Biochemist: The target is a DUF4440 domain-containing protein from Gammaproteobacteria.

Its sequence: MVLEATLVGLEQALLNQQIRSDAAALQRLLADDFLEFGASGRVWRKMEVIDALLHETFTPRALHDCQVRLLADEVAQVTYTCVGQTPTLRSSIWRRSDDGWQMVFHQGTPTRAERVTT

The starting minibinder: MPKRYSDMSEEEKKKLVREFAKLMAEDQYGPGGYEKASPSDRKLFAIAAENALKWLYGDENFSFD

Computed backbone of the complex, before any changes:
């Protein structure tokens, strides 16, 4: 499905070094009411996340089992397992508006270093 | 068996990425959205389109490489 592939593409773009260092792209992809519950337990808002990403030392990640669920006509959930420094389960909510799809919520949950299977 | 993205030629990949990026831009901004997009937006759509194609054509599961 083109819609599901679009959301997967946008989610993974936020893990791409070129996008994570591009303030304009980050502003476009994150909703103004963006909220994140980080894997460390910290709560992040849009400006805090953008500032942190622009100052990070990038480390590559691997993604597994990326899935999309359409929760409503203009609301979708993307879930996956992210493996980098610490394996985490990830869930994002995307909302479509006149500005296109933007991420409104992201949550990371630490997991044991086991692969999530279907 | 379905063709994997990594099995495509570089020319085929470039063509598909360009076509999907146009579809994504039109979904976001309406007809002509890709042509109206800034260079920054076109870069974003190209990156996202390639990610989407990898997922559609089965390569997403090889991220251990």
């Amino acid at each position: 499905m083109v819609l599901e592939a679009t959301l997967v593409g946008l989610e993974q773009a936020l893990l791409n070094q070129q996008i994570r260092s591009d303030a304009a792209a980050l502003q476009r992809l994150l909703a103004d009411d963006f909220l994140e519950f980080g894997a460390s337990g910290r709560v992040w808002r849009k400006m805090e996340v953008i500032d942190a990403l622009l100052h990070e030392t990038f480390t590559p990640r691997a993604l597994h089992d990326c899935q999309v669920r359409l929760l409503a006509d203009e609301v979708a959930q993307v879930t996956y397992t992210c493996v980098g420094q610490t394996p985490t389960l990830r869930s994002s909510i995307w909302r479509r508006s006149d500005d296109g799809w933007q991420m409104v919520f992201h949550q990371g949950t630490p997991t044991r270093a086991e692969r999530v299977t279907t | 068996m379905p063709k994997r993205y990594s099995d495509m030629s570089e020319e085929e990949k470039k063509k598909l990425v360009r076509e999907f990026a146009k579809l994504m831009a039109e979904d976001q901004y309406g007809p002509g959205g890709y042509e109206k997009a800034s260079p920054s937006d076109r870069k974003l759509f190209a990156i996202a389109a390639e990610n989407a194609l990898k997922w559609l054509y089965g390569d997403e599961n090889f991220s251990f490489d």

Structural biologist: Every structure and effect on binding I describe is a computed prediction, not a laboratory measurement.

Biochemist: Tell me what the binder substitutions D to N at position 27 and I to S at position 47 do to affinity.

Structural biologist: They sharply lower predicted affinity. In the starting binder, D27 forms a salt bridge with target R96, and I47 lies against target A13, N16, Q18 and I19. The variant has no reliable placement; losing either the charge or the hydrophobic bulk could be responsible.

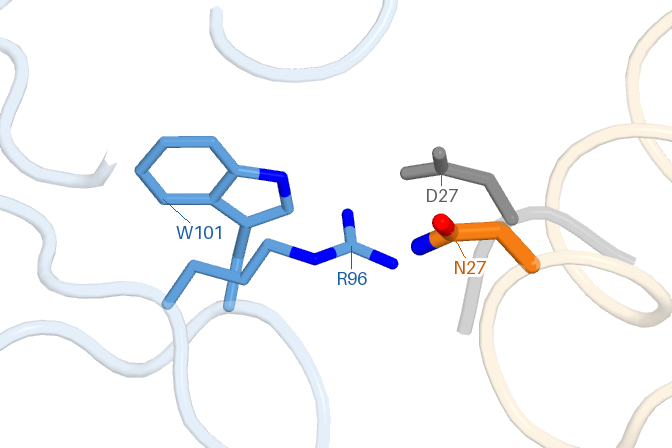
D to N at position 27, overlaid on the earlier pose, with the old side chain gray, the new orange, and target R96 and W101 blue. Only one of the repeated predictions is pictured each time, with dashes for its possible hydrogen bonds; some don't hold up in repeat predictions, and the text doesn't count them.

Biochemist: With S to W at position 38 and L to F at position 44, is binding tighter or looser?

Structural biologist: Much looser, in the model. Position 38 makes no lasting contact either way. F44 keeps target I19 and L29 and adds L10 and A13, but binder N51 loses its hydrogen bond to the backbone of target G9. The larger ring may displace the binder's second helix.

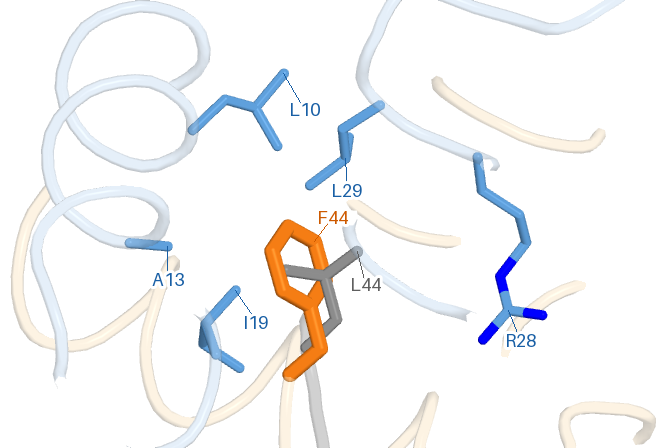
L to F at position 44, with target L10, A13, I19 and L29.

Biochemist: How do I to T at position 47, N to I at position 51 and E to Q at position 60 affect the favorability of binding?

Structural biologist: It is predicted to barely change. T47 retains target A13, N16 and I19, while I51 trades the hydrogen bond to target G9 for packing against target V8 and A13, perhaps an even exchange. Position 60 stays peripheral.

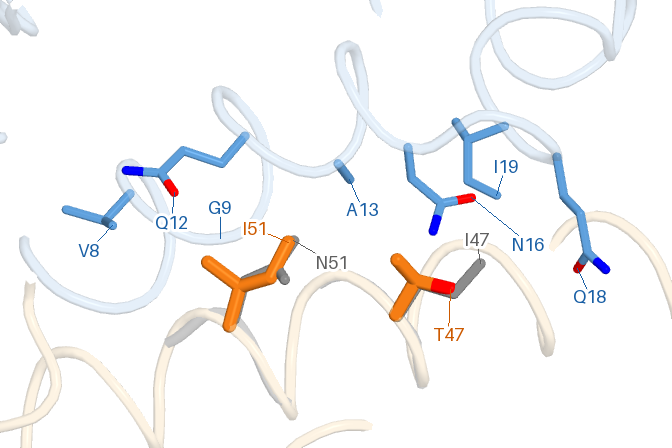
N to I at position 51 and I to T at position 47, with target V8, A13 and I19.

Biochemist: Can I order D to W at position 41 with A to Y at position 52 without losing binding?

Structural biologist: No, expect a steep drop. D41 pairs with target R28, and A52 sits against target A5. With both replaced, no dependable pose emerges, plausibly because the salt bridge is gone or the rings don't fit.

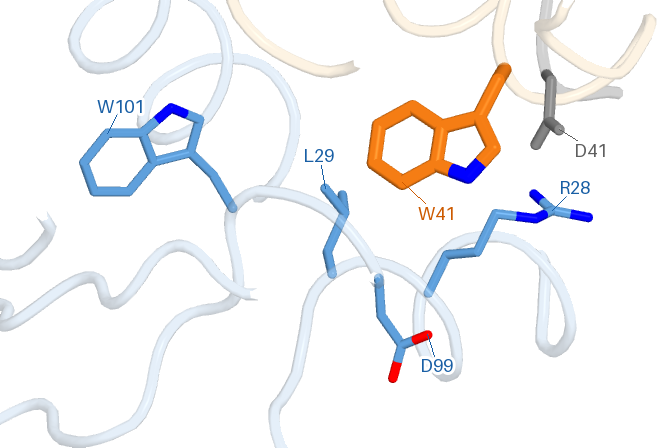
D to W at position 41, with target R28, L29, D99 and W101.

Biochemist: What do M to S at position 24, S to W at position 40 and S to A at position 63 do to affinity?

Structural biologist: Computed affinity falls greatly. W40 gains contacts around target D22 and A63 meets target R61, but S24 gives up target L10, and binder D27 loses its salt bridge. The added surface apparently cannot compensate.

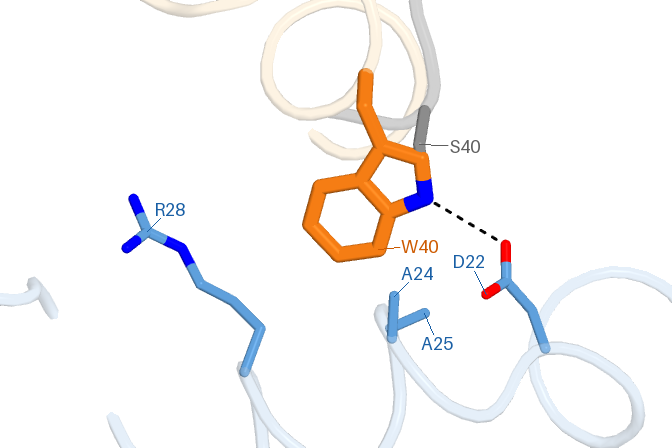
S to W at position 40, with target D22, A24, A25 and R28.

Biochemist: Does Q to M at position 28 with F to Y at position 64 bind more tightly or loosely?

Structural biologist: Neither, by prediction, so the starting design remains the current lead. M28 touches target G100 just as glutamine does. Y64 finds target L15 and R61, while binder F20 leaves target V2.

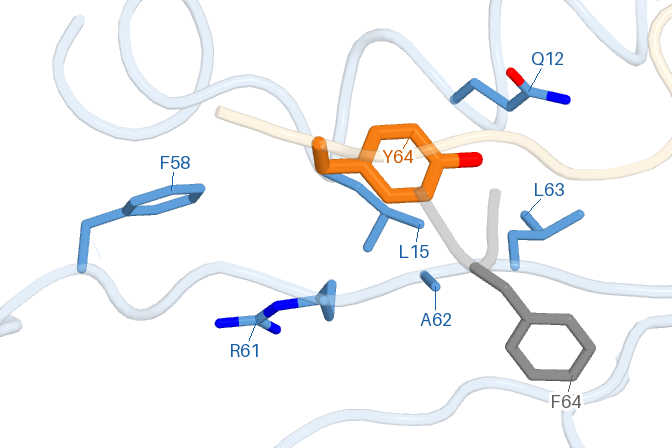
F to Y at position 64, old binder overlaid on the new pose, with target L15 and R61.

Biochemist: How does favorability respond to A to L at position 48 and N to T at position 51?

Structural biologist: It drops steeply in the model. A48 nestles against target G9 and L10, and N51 hydrogen-bonds to that glycine's backbone. The variant cannot be placed with confidence, possibly because leucine is too large where the helices approach so closely.

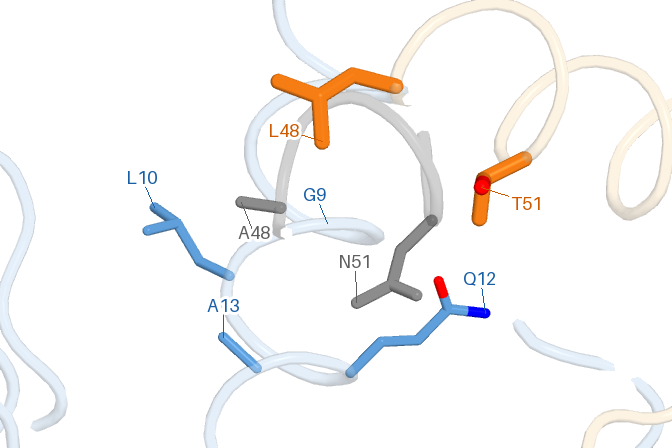
N to T at position 51 and A to L at position 48, with target G9, L10, Q12 and A13.

Biochemist: Can I order L to E at position 23 and D to E at position 27 without losing binding?

Structural biologist: Yes, binding is expected to improve, and this variant becomes the current lead. E27 keeps the salt bridge to target R96, reaches target L3 and hydrogen-bonds to target W101. E23 only grazes target V2, so the longer acid at 27 is the likelier cause, though neither substitution is isolated.

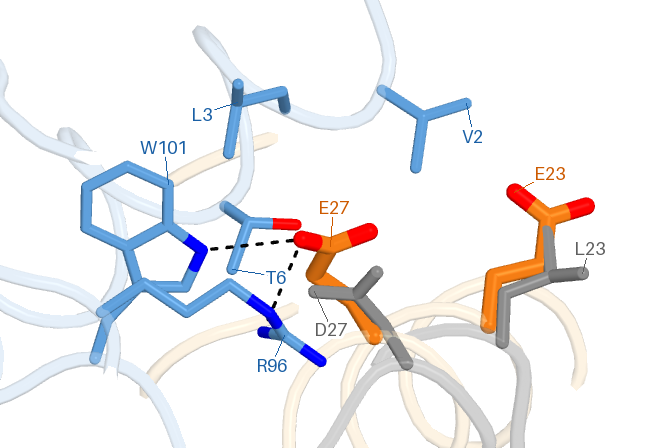
D to E at position 27 and L to E at position 23, with target V2, L3, R96 and W101.

Biochemist: Tell me what Q to L at position 28 and N to T at position 51 do to affinity.

Structural biologist: They lower predicted affinity greatly. L28 gains target L10 but loses glutamine's hydrogen bond to the backbone of target W101. T51 still bonds to target G9 but no longer rests against it, and binder D41 parts from target R28. Any of these losses could matter.

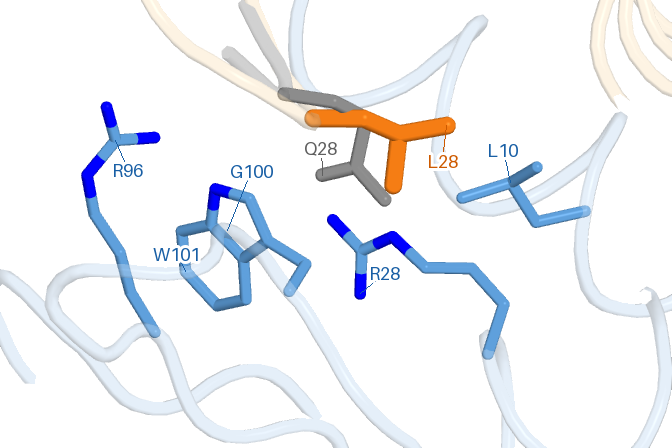
Q to L at position 28, with target L10, R28, G100 and W101.

Biochemist: Is binding tighter or looser with D to R at position 41, K to Y at position 43 and E to D at position 60?

Structural biologist: Far looser, as modelled. R41 puts a positive charge beside target R28, so attraction probably turns into repulsion. Y43 touches target Q18 as lysine does, and position 60 stays marginal.

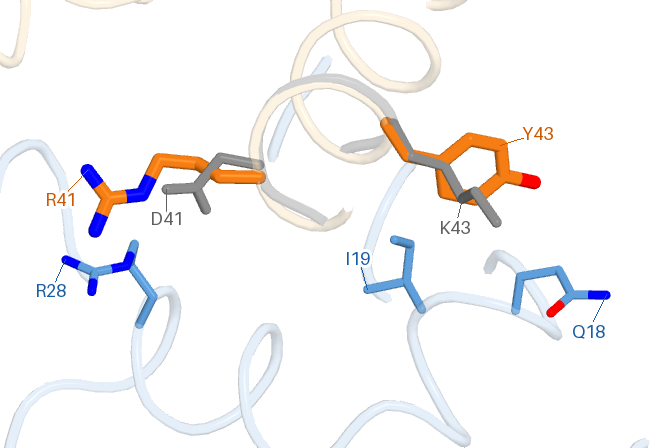
K to Y at position 43 and D to R at position 41, with target Q18, I19 and R28.

Biochemist: How is favorability affected by E to I at position 23, W to L at position 55 and F to M at position 64?

Structural biologist: The prediction is a large decline. W55 covers target E4, A5 and V8 and hydrogen-bonds to the backbone of target C66; leucine keeps only V8. M64 abandons the current lead's contacts with target Q12, L15, R61 and L63. Position 23 hardly changes, so I suspect the two lost rings.

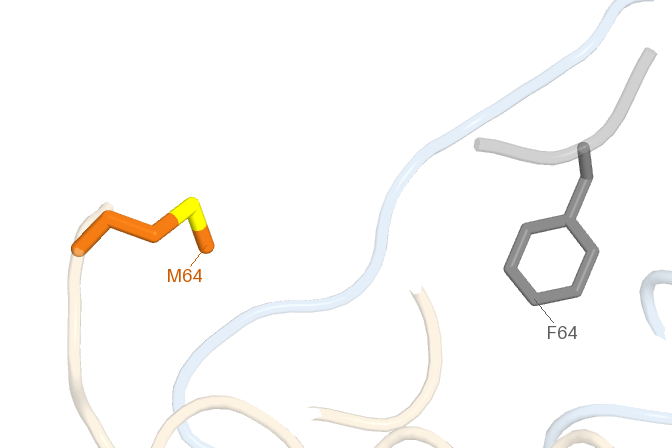
F to M at position 64, old binder overlaid on the new pose, with no target residue near enough to draw.

Biochemist: Can I safely order F to M at position 20, D to S at position 41 and L to A at position 56?

Structural biologist: No, predicted binding falls sharply. M20 leaves target V2 and only brushes target A5, which A56 no longer reaches. S41 holds target R28 by a hydrogen bond instead of a salt bridge. Thinner packing and the missing charge may both contribute.

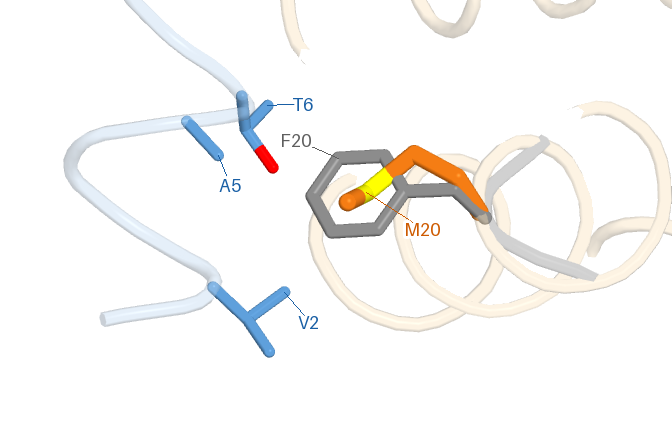
F to M at position 20, with target V2, A5 and T6.

Biochemist: What do E to I at position 27 and Q to D at position 28 do to affinity?

Structural biologist: They lower computed affinity. I27 keeps its backbone hydrogen bond to target R96, but loses the salt bridge and the bond to target W101. Binder D28 pairs with target R28 while binder D41 lets go of it, so that bridge seems merely relocated.

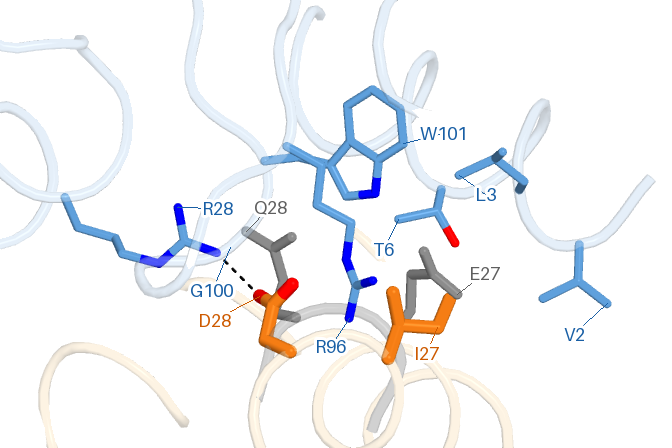
Q to D at position 28 and E to I at position 27, with target R28, R96, G100 and W101.

Biochemist: Do Q to M at position 28, S to I at position 63 and F to Y at position 64 tighten or loosen binding?

Structural biologist: They tighten it in the model, and all three enter the current lead. M28 lies against target L10 and W101. I63 takes over phenylalanine's packing on target Q12, L15 and L63 and its backbone bond with target R61, adding target N16, while Y64 moves to target P60. The substitutions at 28 and 64 are neutral together in the starting design, which points to isoleucine, although the background differs.

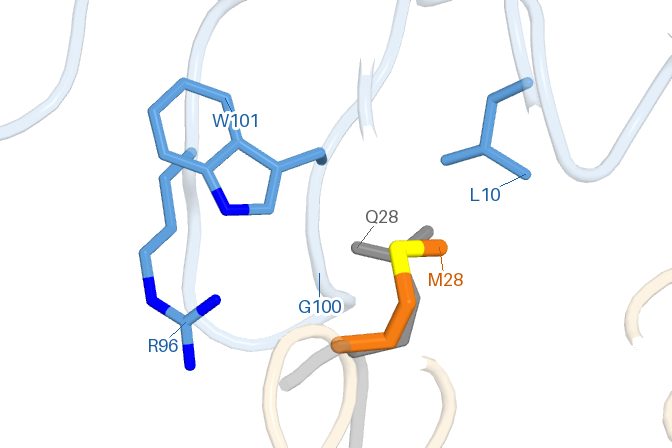
Q to M at position 28, with target L10, R96, G100 and W101.

Biochemist: What happens to favorability with A to K at position 48, N to Q at position 51 and I to S at position 63?

Structural biologist: It is predicted to plunge, and no trustworthy pose remains. Lysine would push a long, charged chain against target G9 and L10, glutamine might upset the bond from position 51 to target N16, and serine lacks isoleucine's hydrophobic surface. I cannot separate the three.

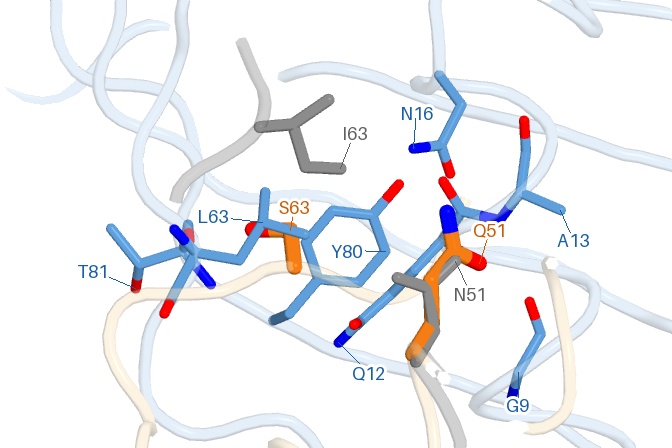
I to S at position 63 and N to Q at position 51, overlaid on the earlier pose, with target G9, Q12, N16 and L63.

Biochemist: Can I order R to Y at position 4 and M to I at position 24 without losing binding?

Structural biologist: Yes, binding is expected to hold steady, though the current lead stays. Position 4 has no lasting target contact. I24 keeps target T6 and loses target L10, apparently at little cost.

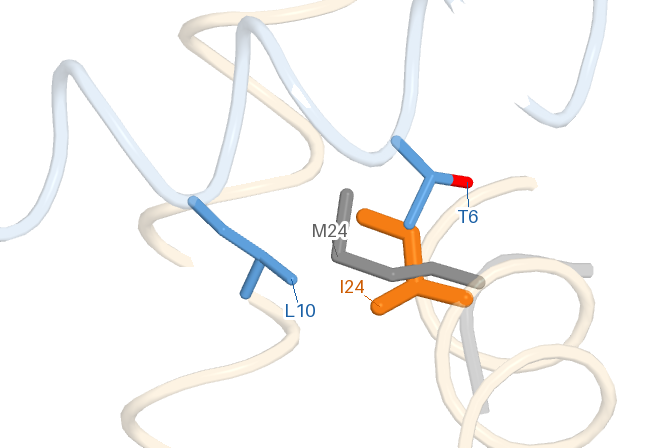
M to I at position 24, with target T6 and L10.

Biochemist: Tell me what M to F at position 8, F to Q at position 20 and F to V at position 62 do to affinity.

Structural biologist: They leave predicted affinity about the same and are not kept. Position 8 stays out of contact, and V62 still meets target A62. Q20 loses target V2 and only skims target A5, suggesting that the ring at 20 is dispensable.

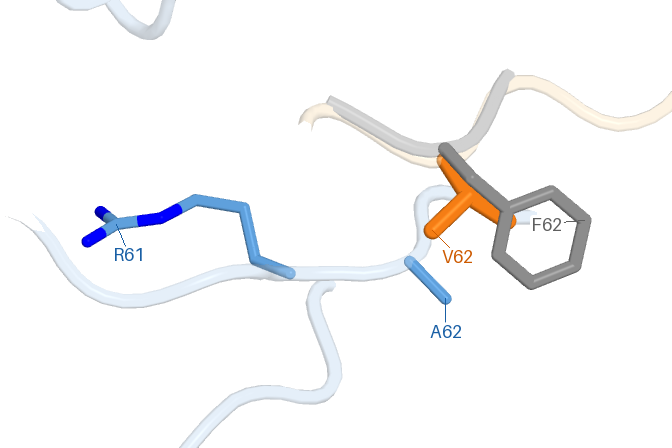
F to V at position 62, with target R61 and A62.

Biochemist: Is binding tighter or looser with M to I at position 24 and Y to L at position 29?

Structural biologist: Neither, as computed, so the current lead stands. I24 again keeps only target T6, and binder L29 gives up tyrosine's hydrogen bond to target R28. A new bond from binder S40 to target D22 may help offset that.

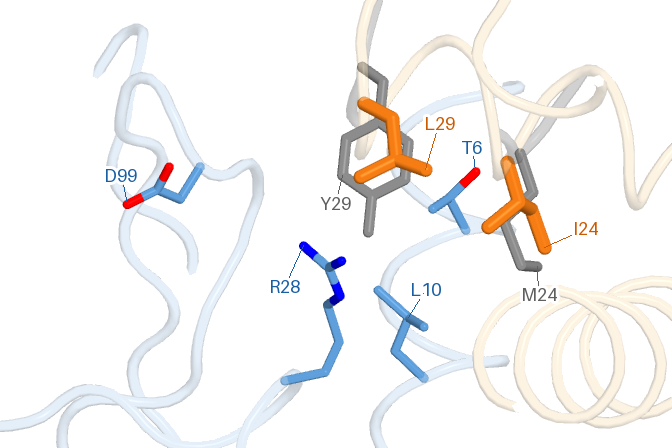
M to I at position 24 and Y to L at position 29, with target T6, L10, R28 and D99.

Biochemist: How do Y to L at position 29, A to Y at position 48 and I to Q at position 63 affect favorability?

Structural biologist: Modelled favorability goes far down. Y48 reaches target A13 and L29, seemingly crowding out binder L44, which loses target I19 and L29. Q63 keeps none of isoleucine's contacts. Leucine at 29 is tolerated in the previous variant, so the other two are likelier causes.

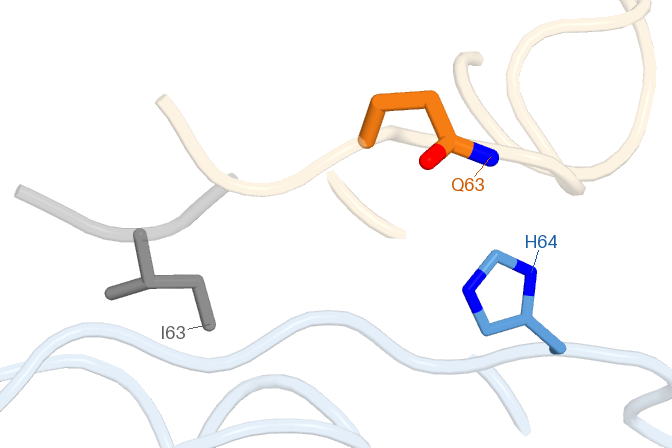
I to Q at position 63, old binder overlaid on the new pose, with target H64.

Biochemist: Which design comes out best overall?

Structural biologist: The one carrying E23, E27, M28, I63 and Y64, which is predicted to bind far better than the start.

Its sequence: MPKRYSDMSEEEKKKLVREFAKEMAEEMYGPGGYEKASPSDRKLFAIAAENALKWLYGDENFIYD

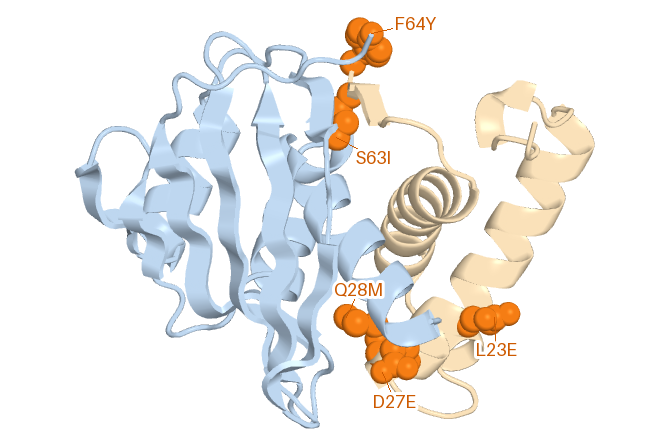
The final complex, with the target pale blue, the binder pale orange and side chains that differ from the start as orange spheres.

Biochemist: What does this target want from a binder?

Structural biologist: Substitutions always come in groups here, so individual roles are inferred. The predictions favor two acids: glutamate at binder position 27, reaching target R96 and W101, and aspartate at 41, facing target R28. Along the binder's second helix they favor leucine at 44, small alanines at 48 and 52, and tryptophan at 55 for both packing and a hydrogen bond. Near the binder's C terminus they favor a hydrophobic side chain, such as isoleucine at 63, against target L15 and L63.

Binder positions 20, 29 and 62 look more forgiving, as do methionine or isoleucine at 24 and glutamine or methionine at 28. The predictions disfavor removing either acid, placing a positive charge at 41, adding bulk at 44, 48 or 52, shrinking the tryptophan, or replacing I63 with a polar residue.